Designing a minibinder against shikimate kinase

The target is shikimate kinase from Clostridia.

Target sequence: MRILLVGVSCVGKSTIGKLLAEKLGYKFFDFDFEVEKRMGEHISSIKNRTLSEHGYREEVKHILRDILSEHKDDIVIAMPPSGLFHNYYAIIKKHPDVLTIALKDKAKNIVERLTFYDDESKPIYNVVNEDNKHLYYEDVKKDIEYFGRTYNKAKMQFNLNGMNANDSADALIQVIKQYIEKHDLMKSTNDD

Starting binder sequence: MIRRIIRRILRFLRRLLRILSPDEIDRLAYKILKILKPHYPDYDYYFKMEYIDGKIEPTITAKR

A model of the two together, with the target as the first chain:
Amino acid sequence: MRILLVGVSCVGKSTIGKLLAEKLGYKFFDFDFEVEKRMGEHISSIKNRTLSEHGYREEVKHILRDILSEHKDDIVIAMPPSGLFHNYYAIIKKHPDVLTIALKDKAKNIVERLTFYDDESKPIYNVVNEDNKHLYYEDVKKDIEYFGRTYNKAKMQFNLNGMNANDSADALIQVIKQYIEKHDLMKSTNDD
Amino acid sequence: MIRRIIRRILRFLRRLLRILSPDEIDRLAYKILKILKPHYPDYDYYFKMEYIDGKIEPTITAKR
């Protein structure tokens, strides 16, 4: 099975994706990490020359194609929030065996997961407080609205309902098994 | 002069928000900026859909 996760920033895609891959014995790919690794430069440097977010996705979409060409089975890919925008979706459609899963949660639960880092990648605590919480909440709601337009294109939508990453991965395994069983039954009824 | 051209582009793109999604606007803006850049090469352009006062709006930055 090849699994592709999408969802808004800080929904937990990479953490859940790593745990899911570990529990399944699959390889895990973080798409943004693969972009930087394979292109040998930071995403910010790429974006400086690509004129827009659409232009950026055009520049790097071949990396998704390459991962899917190199790995025919047993992978989990954590995509950016834009992972089902047409640049990537056009590639994904050519691989009908890929199970796309949109991870969803309430904005309040996503705000609780926000982690902030200084210039040295060290966590900064207590950034969100009663005075500024509404700003972060509004930003998360905007992201859900903006990126969420594409998540109905995923084969599966999965609500985290505030579950931690390990419980989310365990629950995902169960719904993935049910999805496979349902599609295997359909294949059995269509046998010639 | 470049600022005047950018303002015209943004006005055009803003009208299209009535019928196109923000991603479709980005795709169109990308094509426009690819045409513009060779004629005004002193700037690094970047198009973005941003929320301004609660509404999604097209923006273009031009940096030297």

All structures and changes in binding described here come from computation, not from measurement.

Step 1. What happens with R27E in the binder's second helix and Y51W in its first strand? Prediction: binding is improved, and this becomes the working design. R27 lay against target H54 and H86 and hydrogen-bonded to H86, while E27 touches only H54. Binder Y51 rested on target K142 and hydrogen-bonded to E145; W51 gives up that bond and lies against both residues. The broad indole may cover their aliphatic stems better, though either mutation could be responsible for the gain.

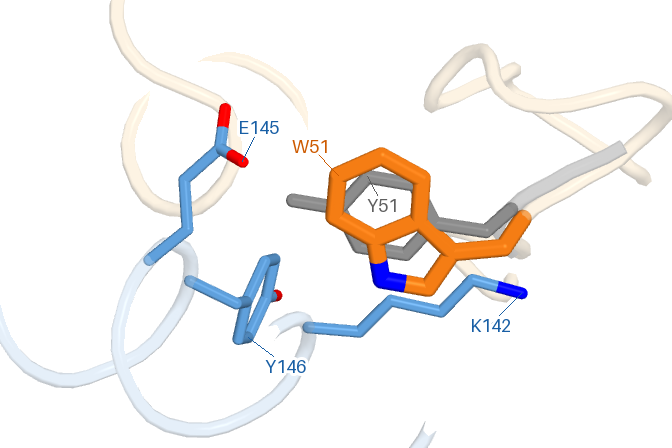
Y51W beside target K142, E145 and Y146, with the old side chain in gray, the new one in orange and target residues in blue. In every panel, a dashed line is a polar contact in that particular model; the text counts only contacts that most of the models share.

Step 2. How does the binder respond to P22L and K37E in the second helix, together with W51F? Prediction: affinity falls sharply. L22 keeps proline's contact with target Y146 but loses R149, E37 grazes target L51 just as lysine did, and F51 still meets K142 and E145. The smaller ring may offer too little surface, but the contacts do not explain so large a drop. Some are even gained, including a salt bridge from binder D26 to target R57.

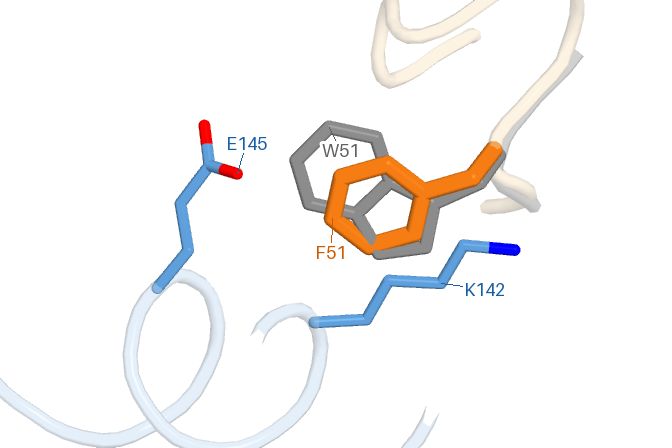
W51F next to target K142 and E145.

Step 3. What if two aspartates of the second helix become amides, through D23N and D26N? Prediction: computed binding goes far down, and the binder has no reliable placement. In the working design, D23 sits against target F85, while D26 leans on H54 and hydrogen-bonds to its backbone and to S52. Asparagine preserves their shape but removes their charge, which may matter so close to the target's positive R57.

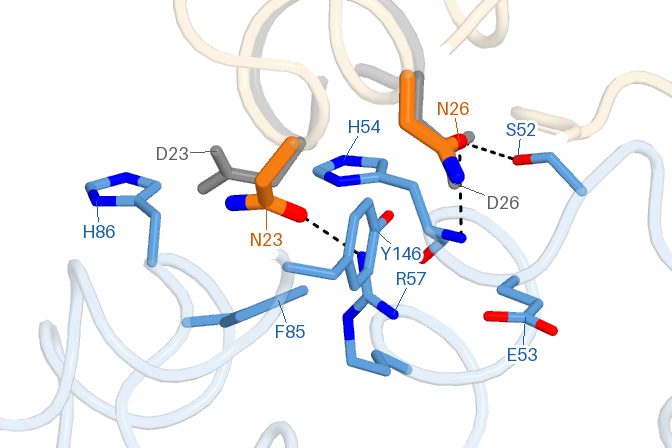
D23N and D26N among target S52, H54, R57, F85 and H86.

Step 4. How does D26N fare alongside P22V and, in the first helix, R15E? Prediction: affinity rises, and all three mutations are carried forward. N26 trades aspartate's contacts with target S52 and H54 for a hydrogen bond to Y146. V22 stays on Y146 while letting go of R149, and position 15 has no lasting target contact before or after. Binder D23 gains a hydrogen bond to the backbone of target H86, and binder Y46 loses one to the backbone of E53. Since D26N is tolerated here, D23N becomes the likelier culprit in step 3.

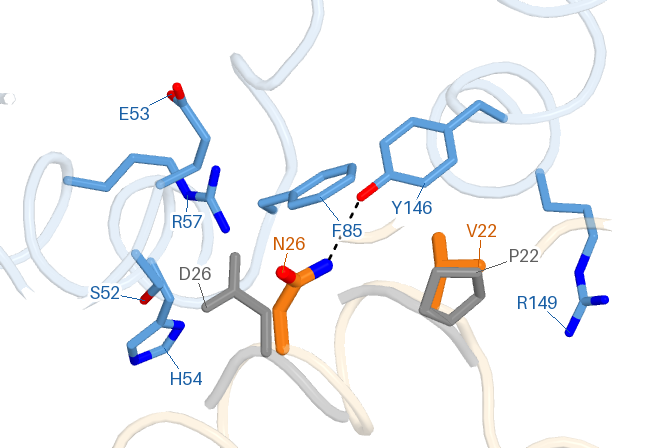
D26N and P22V with target S52, H54, Y146 and R149.

Step 5. What comes of V22A, D23Q and E27D, all in the second helix? Prediction: the set is strongly deleterious, leaving no well-defined complex. V22 had been resting on target Y146, D23 on F85 with its bond to the H86 backbone, and E27 on H54. Shortening positions 22 and 27 could weaken their packing, while glutamine makes position 23 longer and uncharged. Their separate effects are unknown.

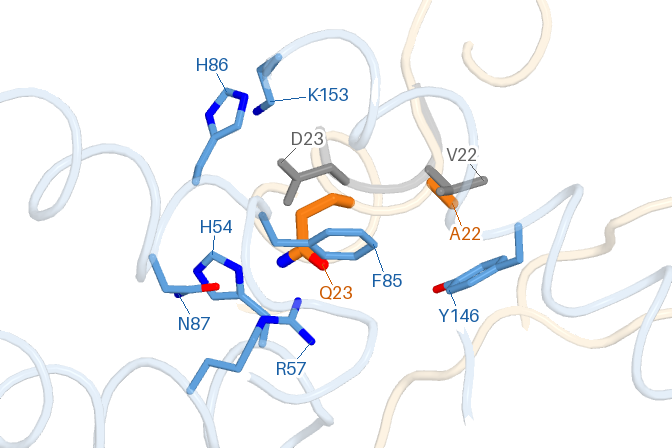
D23Q and V22A laid onto the earlier design's pose, near target F85, H86 and Y146.

Step 6. What is the effect of F12I in the first helix, with the reversions E27R and W51Y? Prediction: binding is reduced. Neither residue at position 12 holds a steady contact with the target. R27 reaches target H86 again as well as H54, and binder Y51 recovers its hydrogen bond to E145, yet these extra contacts do not pay off. The result agrees with step 1 in favoring E27 and W51 as a pair, although F12I could contribute by altering the binder's own packing.

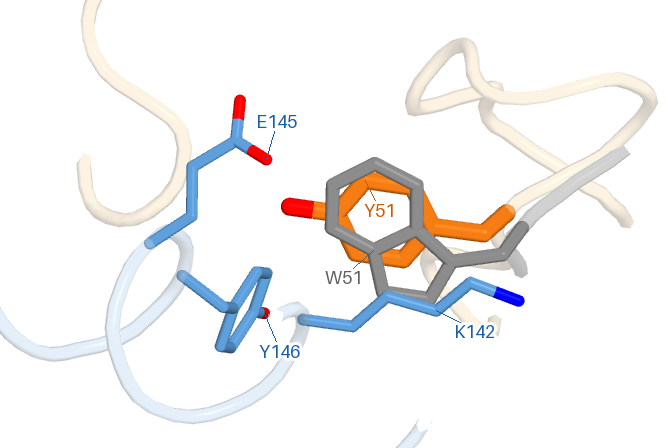
W51Y beside target K142, E145 and Y146.

Step 7. What do D23H and K37M do when combined with I56W in the second strand? Prediction: affinity is much lower, and the binder's position becomes uncertain. Histidine replaces the small carboxylate that fitted against target F85 and the H86 backbone. Tryptophan adds considerable bulk where I56 lay on target Y146, so crowding at either site is plausible. K37 only brushed target L51, making its replacement a less obvious cause.

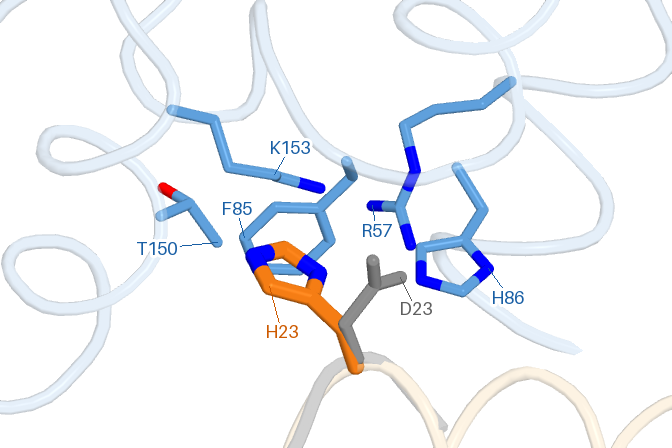
D23H laid onto the earlier design's pose, near target R57, F85 and H86.

Step 8. Where do Y30R and K37N, further along the second helix, take the design? Prediction: computed binding drops steeply, with no dependable docking arrangement. Y30 had spread its ring over target L51, H54 and G55, whereas K37 hardly reached L51. Glycine has no side chain and leaves a surface that a flat ring can approach closely. A flexible, charged arginine probably covers it poorly, though Y30R is not tested alone.

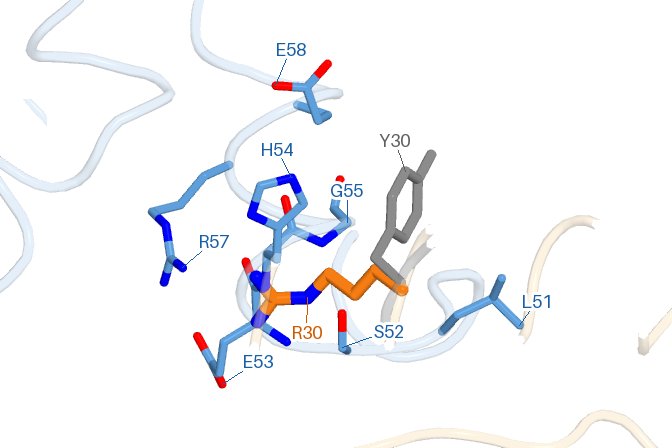
Y30R laid onto the earlier design's pose, facing target L51, H54 and G55.

Step 9. How do N26R and L33M in the second helix behave with Y45K in the first strand? Prediction: they are highly deleterious, and no convincing complex forms. N26 had hydrogen-bonded to target Y146, L33 packed against target L51, and Y45 skimmed T50 and L51. Arginine at 26 would bring a long, positive side chain near target R57. Repulsion is a reasonable guess, but the other mutations may also unsettle the packing around L51.

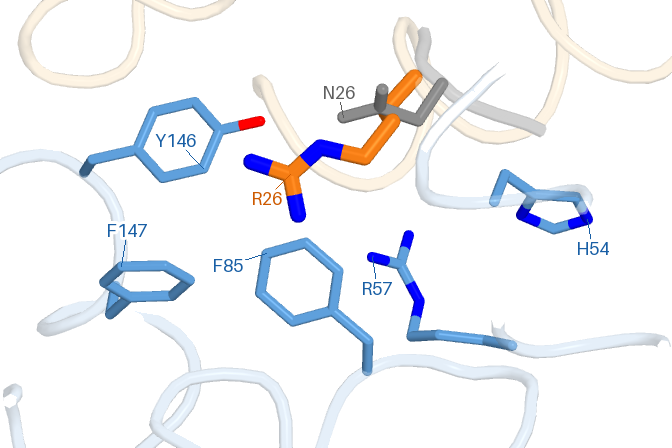
N26R laid onto the earlier design's pose, near target H54, R57 and Y146.

Step 10. What follows from N26H and K34W in the second helix, plus Y45M? Prediction: binding is greatly reduced. H26 retains the hydrogen bond to target Y146 and adds contact with H54. W34 presses on target L51, which lysine only grazed, while M45 remains marginal and binder Y46 picks up target T50. The interface looks fuller, so these contacts do not account for the loss.

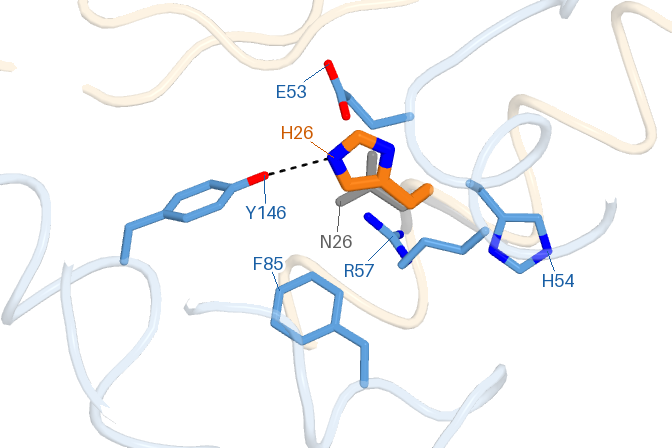
N26H among target H54, R57 and Y146.

Step 11. What does the second helix make of N26S, E27D and Y30E? Prediction: affinity falls a long way. S26 touches target H54 but loses the bond to Y146, and the shorter D27 scarcely reaches H54. E30 keeps target L51 and hydrogen-bonds to S52, but gives up the ring's coverage of H54 and G55. Together with step 8, this suggests that a charged side chain is a poor substitute for tyrosine here.

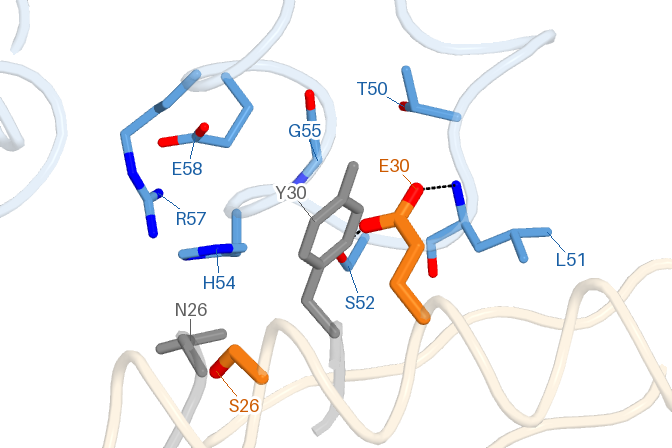
Y30E and N26S with target L51, S52, H54 and G55.

Step 12. What happens when three consecutive residues of that helix change, through E24D, I25V and N26E? Prediction: the combination is beneficial, and it becomes the working design. E26 keeps the hydrogen bond to target Y146 and adds a salt bridge to R57; glutamate appears to have the reach and charge to serve both. D24 hydrogen-bonds to target H86, where E24 had no steady contact, and binder E27 now rests on H86 too. Position 25 makes no lasting target contact in either form. Both new acids are plausible contributors.

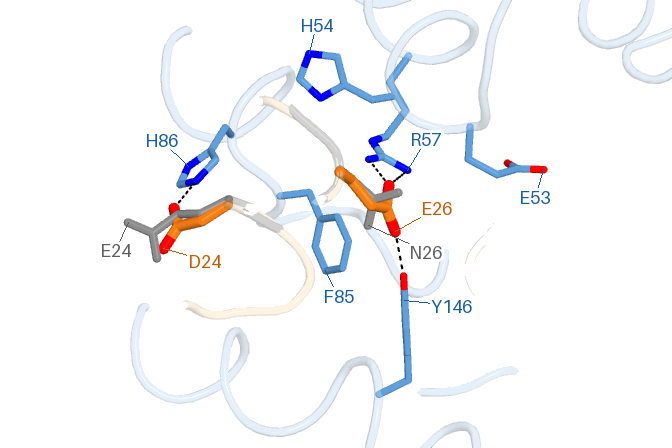
N26E and E24D near target R57, H86 and Y146.

Step 13. How do V22L and E26T affect the side of the helix facing target Y146? Prediction: computed binding goes down heavily, and the binder finds no settled position. Threonine is uncharged and probably too short to replace E26's links to target R57 and Y146. Leucine enlarges the side chain that sat against Y146. It also features in the decline at step 2, though never on its own.

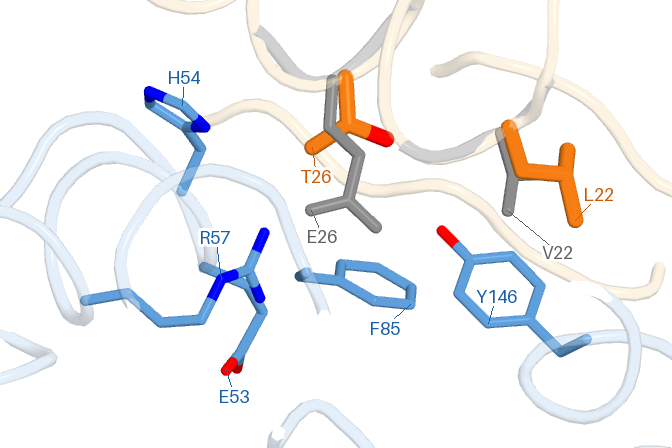
E26T and V22L laid onto the earlier design's pose, near target R57 and Y146.

Step 14. What results from D23E together with Y46I and F47I in the first strand? Prediction: affinity is far lower, and the bound arrangement is unreliable. D23 had nestled against target F85 and H86, hydrogen-bonding to both the backbone and side chain of H86. Glutamate keeps the charge but may overshoot. Binder Y46 covered target T50, L51 and S52, while F47 touched S52 and made a backbone-to-backbone hydrogen bond with L51. Isoleucines could in principle preserve that bond, but they lack the rings' broad faces.

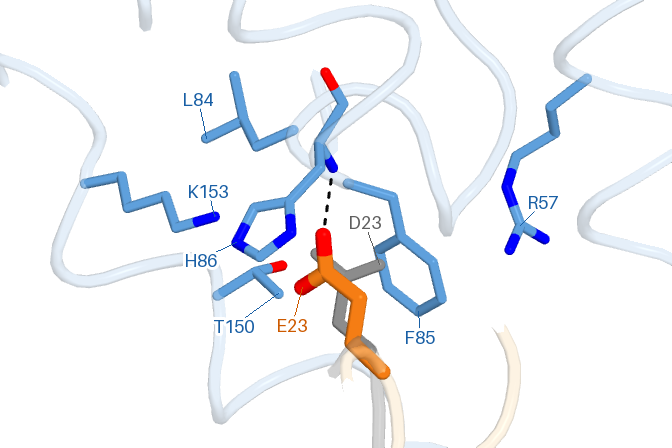
D23E beside target R57, F85 and H86.

Step 15. What about changing the second helix's charges with E26K, E27R and L33E? Prediction: binding is severely reduced, with no trustworthy placement on the target. Lysine puts a positive charge where E26 paired with target R57 and bonded to Y146. Arginine adds another where E27 lay on H54 and H86, and glutamate replaces leucine's hydrophobic contact with target L51. Charge repulsion and lost packing could both be involved.

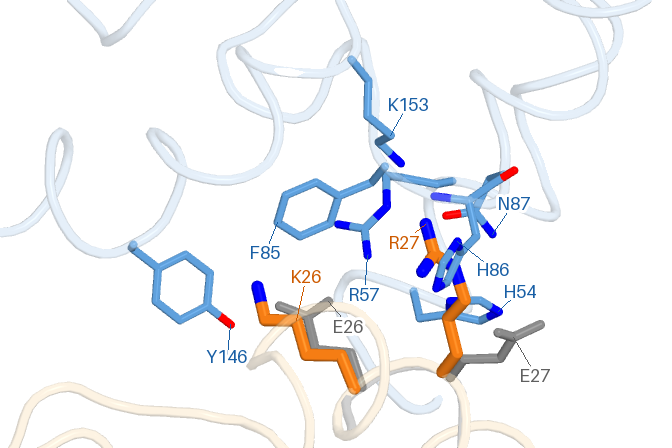
E26K and E27R laid onto the earlier design's pose, near target H54, R57, H86 and Y146.

Step 16. How does the binder take the conservative mutations K34R, Y46F and F47Y? Prediction: they are strongly deleterious, and the binder shifts on the target. R34 loses lysine's faint contact with target L51, F46 holds only L51, and Y47 has no steady contact, forfeiting the backbone bond. Binder L17, R18 and S21 now meet target R149, while D23 loses a bond to H86, E26 its bond to Y146, and E27 its contact with H54. Moving a hydroxyl between neighboring rings may be enough to disturb the strand's fit, although K34R cannot be excluded.

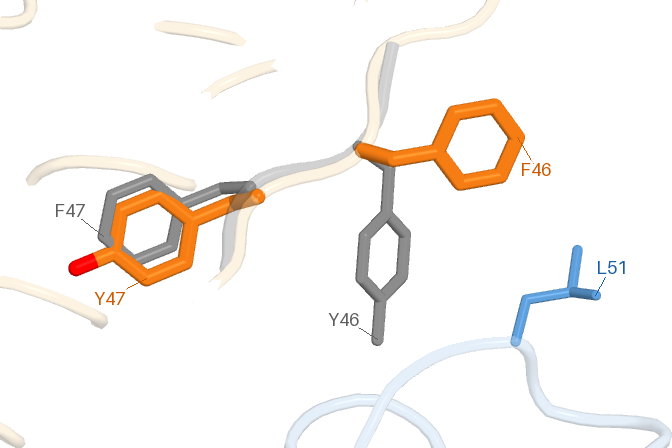
Y46F and F47Y near target L51, with the old binder laid onto the new pose.

The best design overall comes from step 12, with a confidently modelled interface and much higher predicted affinity than the start. It carries R15E, P22V, E24D, I25V, D26E, R27E and Y51W.

Final binder sequence: MIRRIIRRILRFLRELLRILSVDDVEELAYKILKILKPHYPDYDYYFKMEWIDGKIEPTITAKR

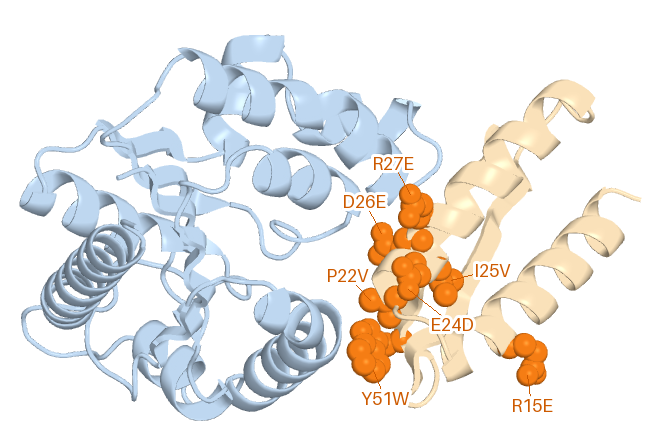
The final complex, with the target in pale blue, the binder in pale orange and side chains that differ from the start as orange spheres.

What does this target want from a binder? With the caveat that every mutation comes in a group, the predictions favor an acidic face on the second helix, opposite target H54, R57, F85 and H86. That means aspartate at 23, whose every replacement accompanies a large predicted loss, aspartate at 24 to bond with H86, glutamate at 26 to link R57 and Y146, and glutamate at 27 against the two histidines.

Around these acids, the predictions favor hydrophobic and aromatic packing. Binder Y30, L33, Y46 and F47 hold the target stretch from T50 to G55, with F47 supplying a backbone hydrogen bond. Binder V22, M49 and I56 gather on target Y146, and W51 covers K142 and E145.

The predictions argue against positive charge at 26 and 27, charged replacements for Y30, and changes to the aromatic pair at 46 and 47. They also caution against judging by added contacts alone, since several variants gain them while predicted affinity falls.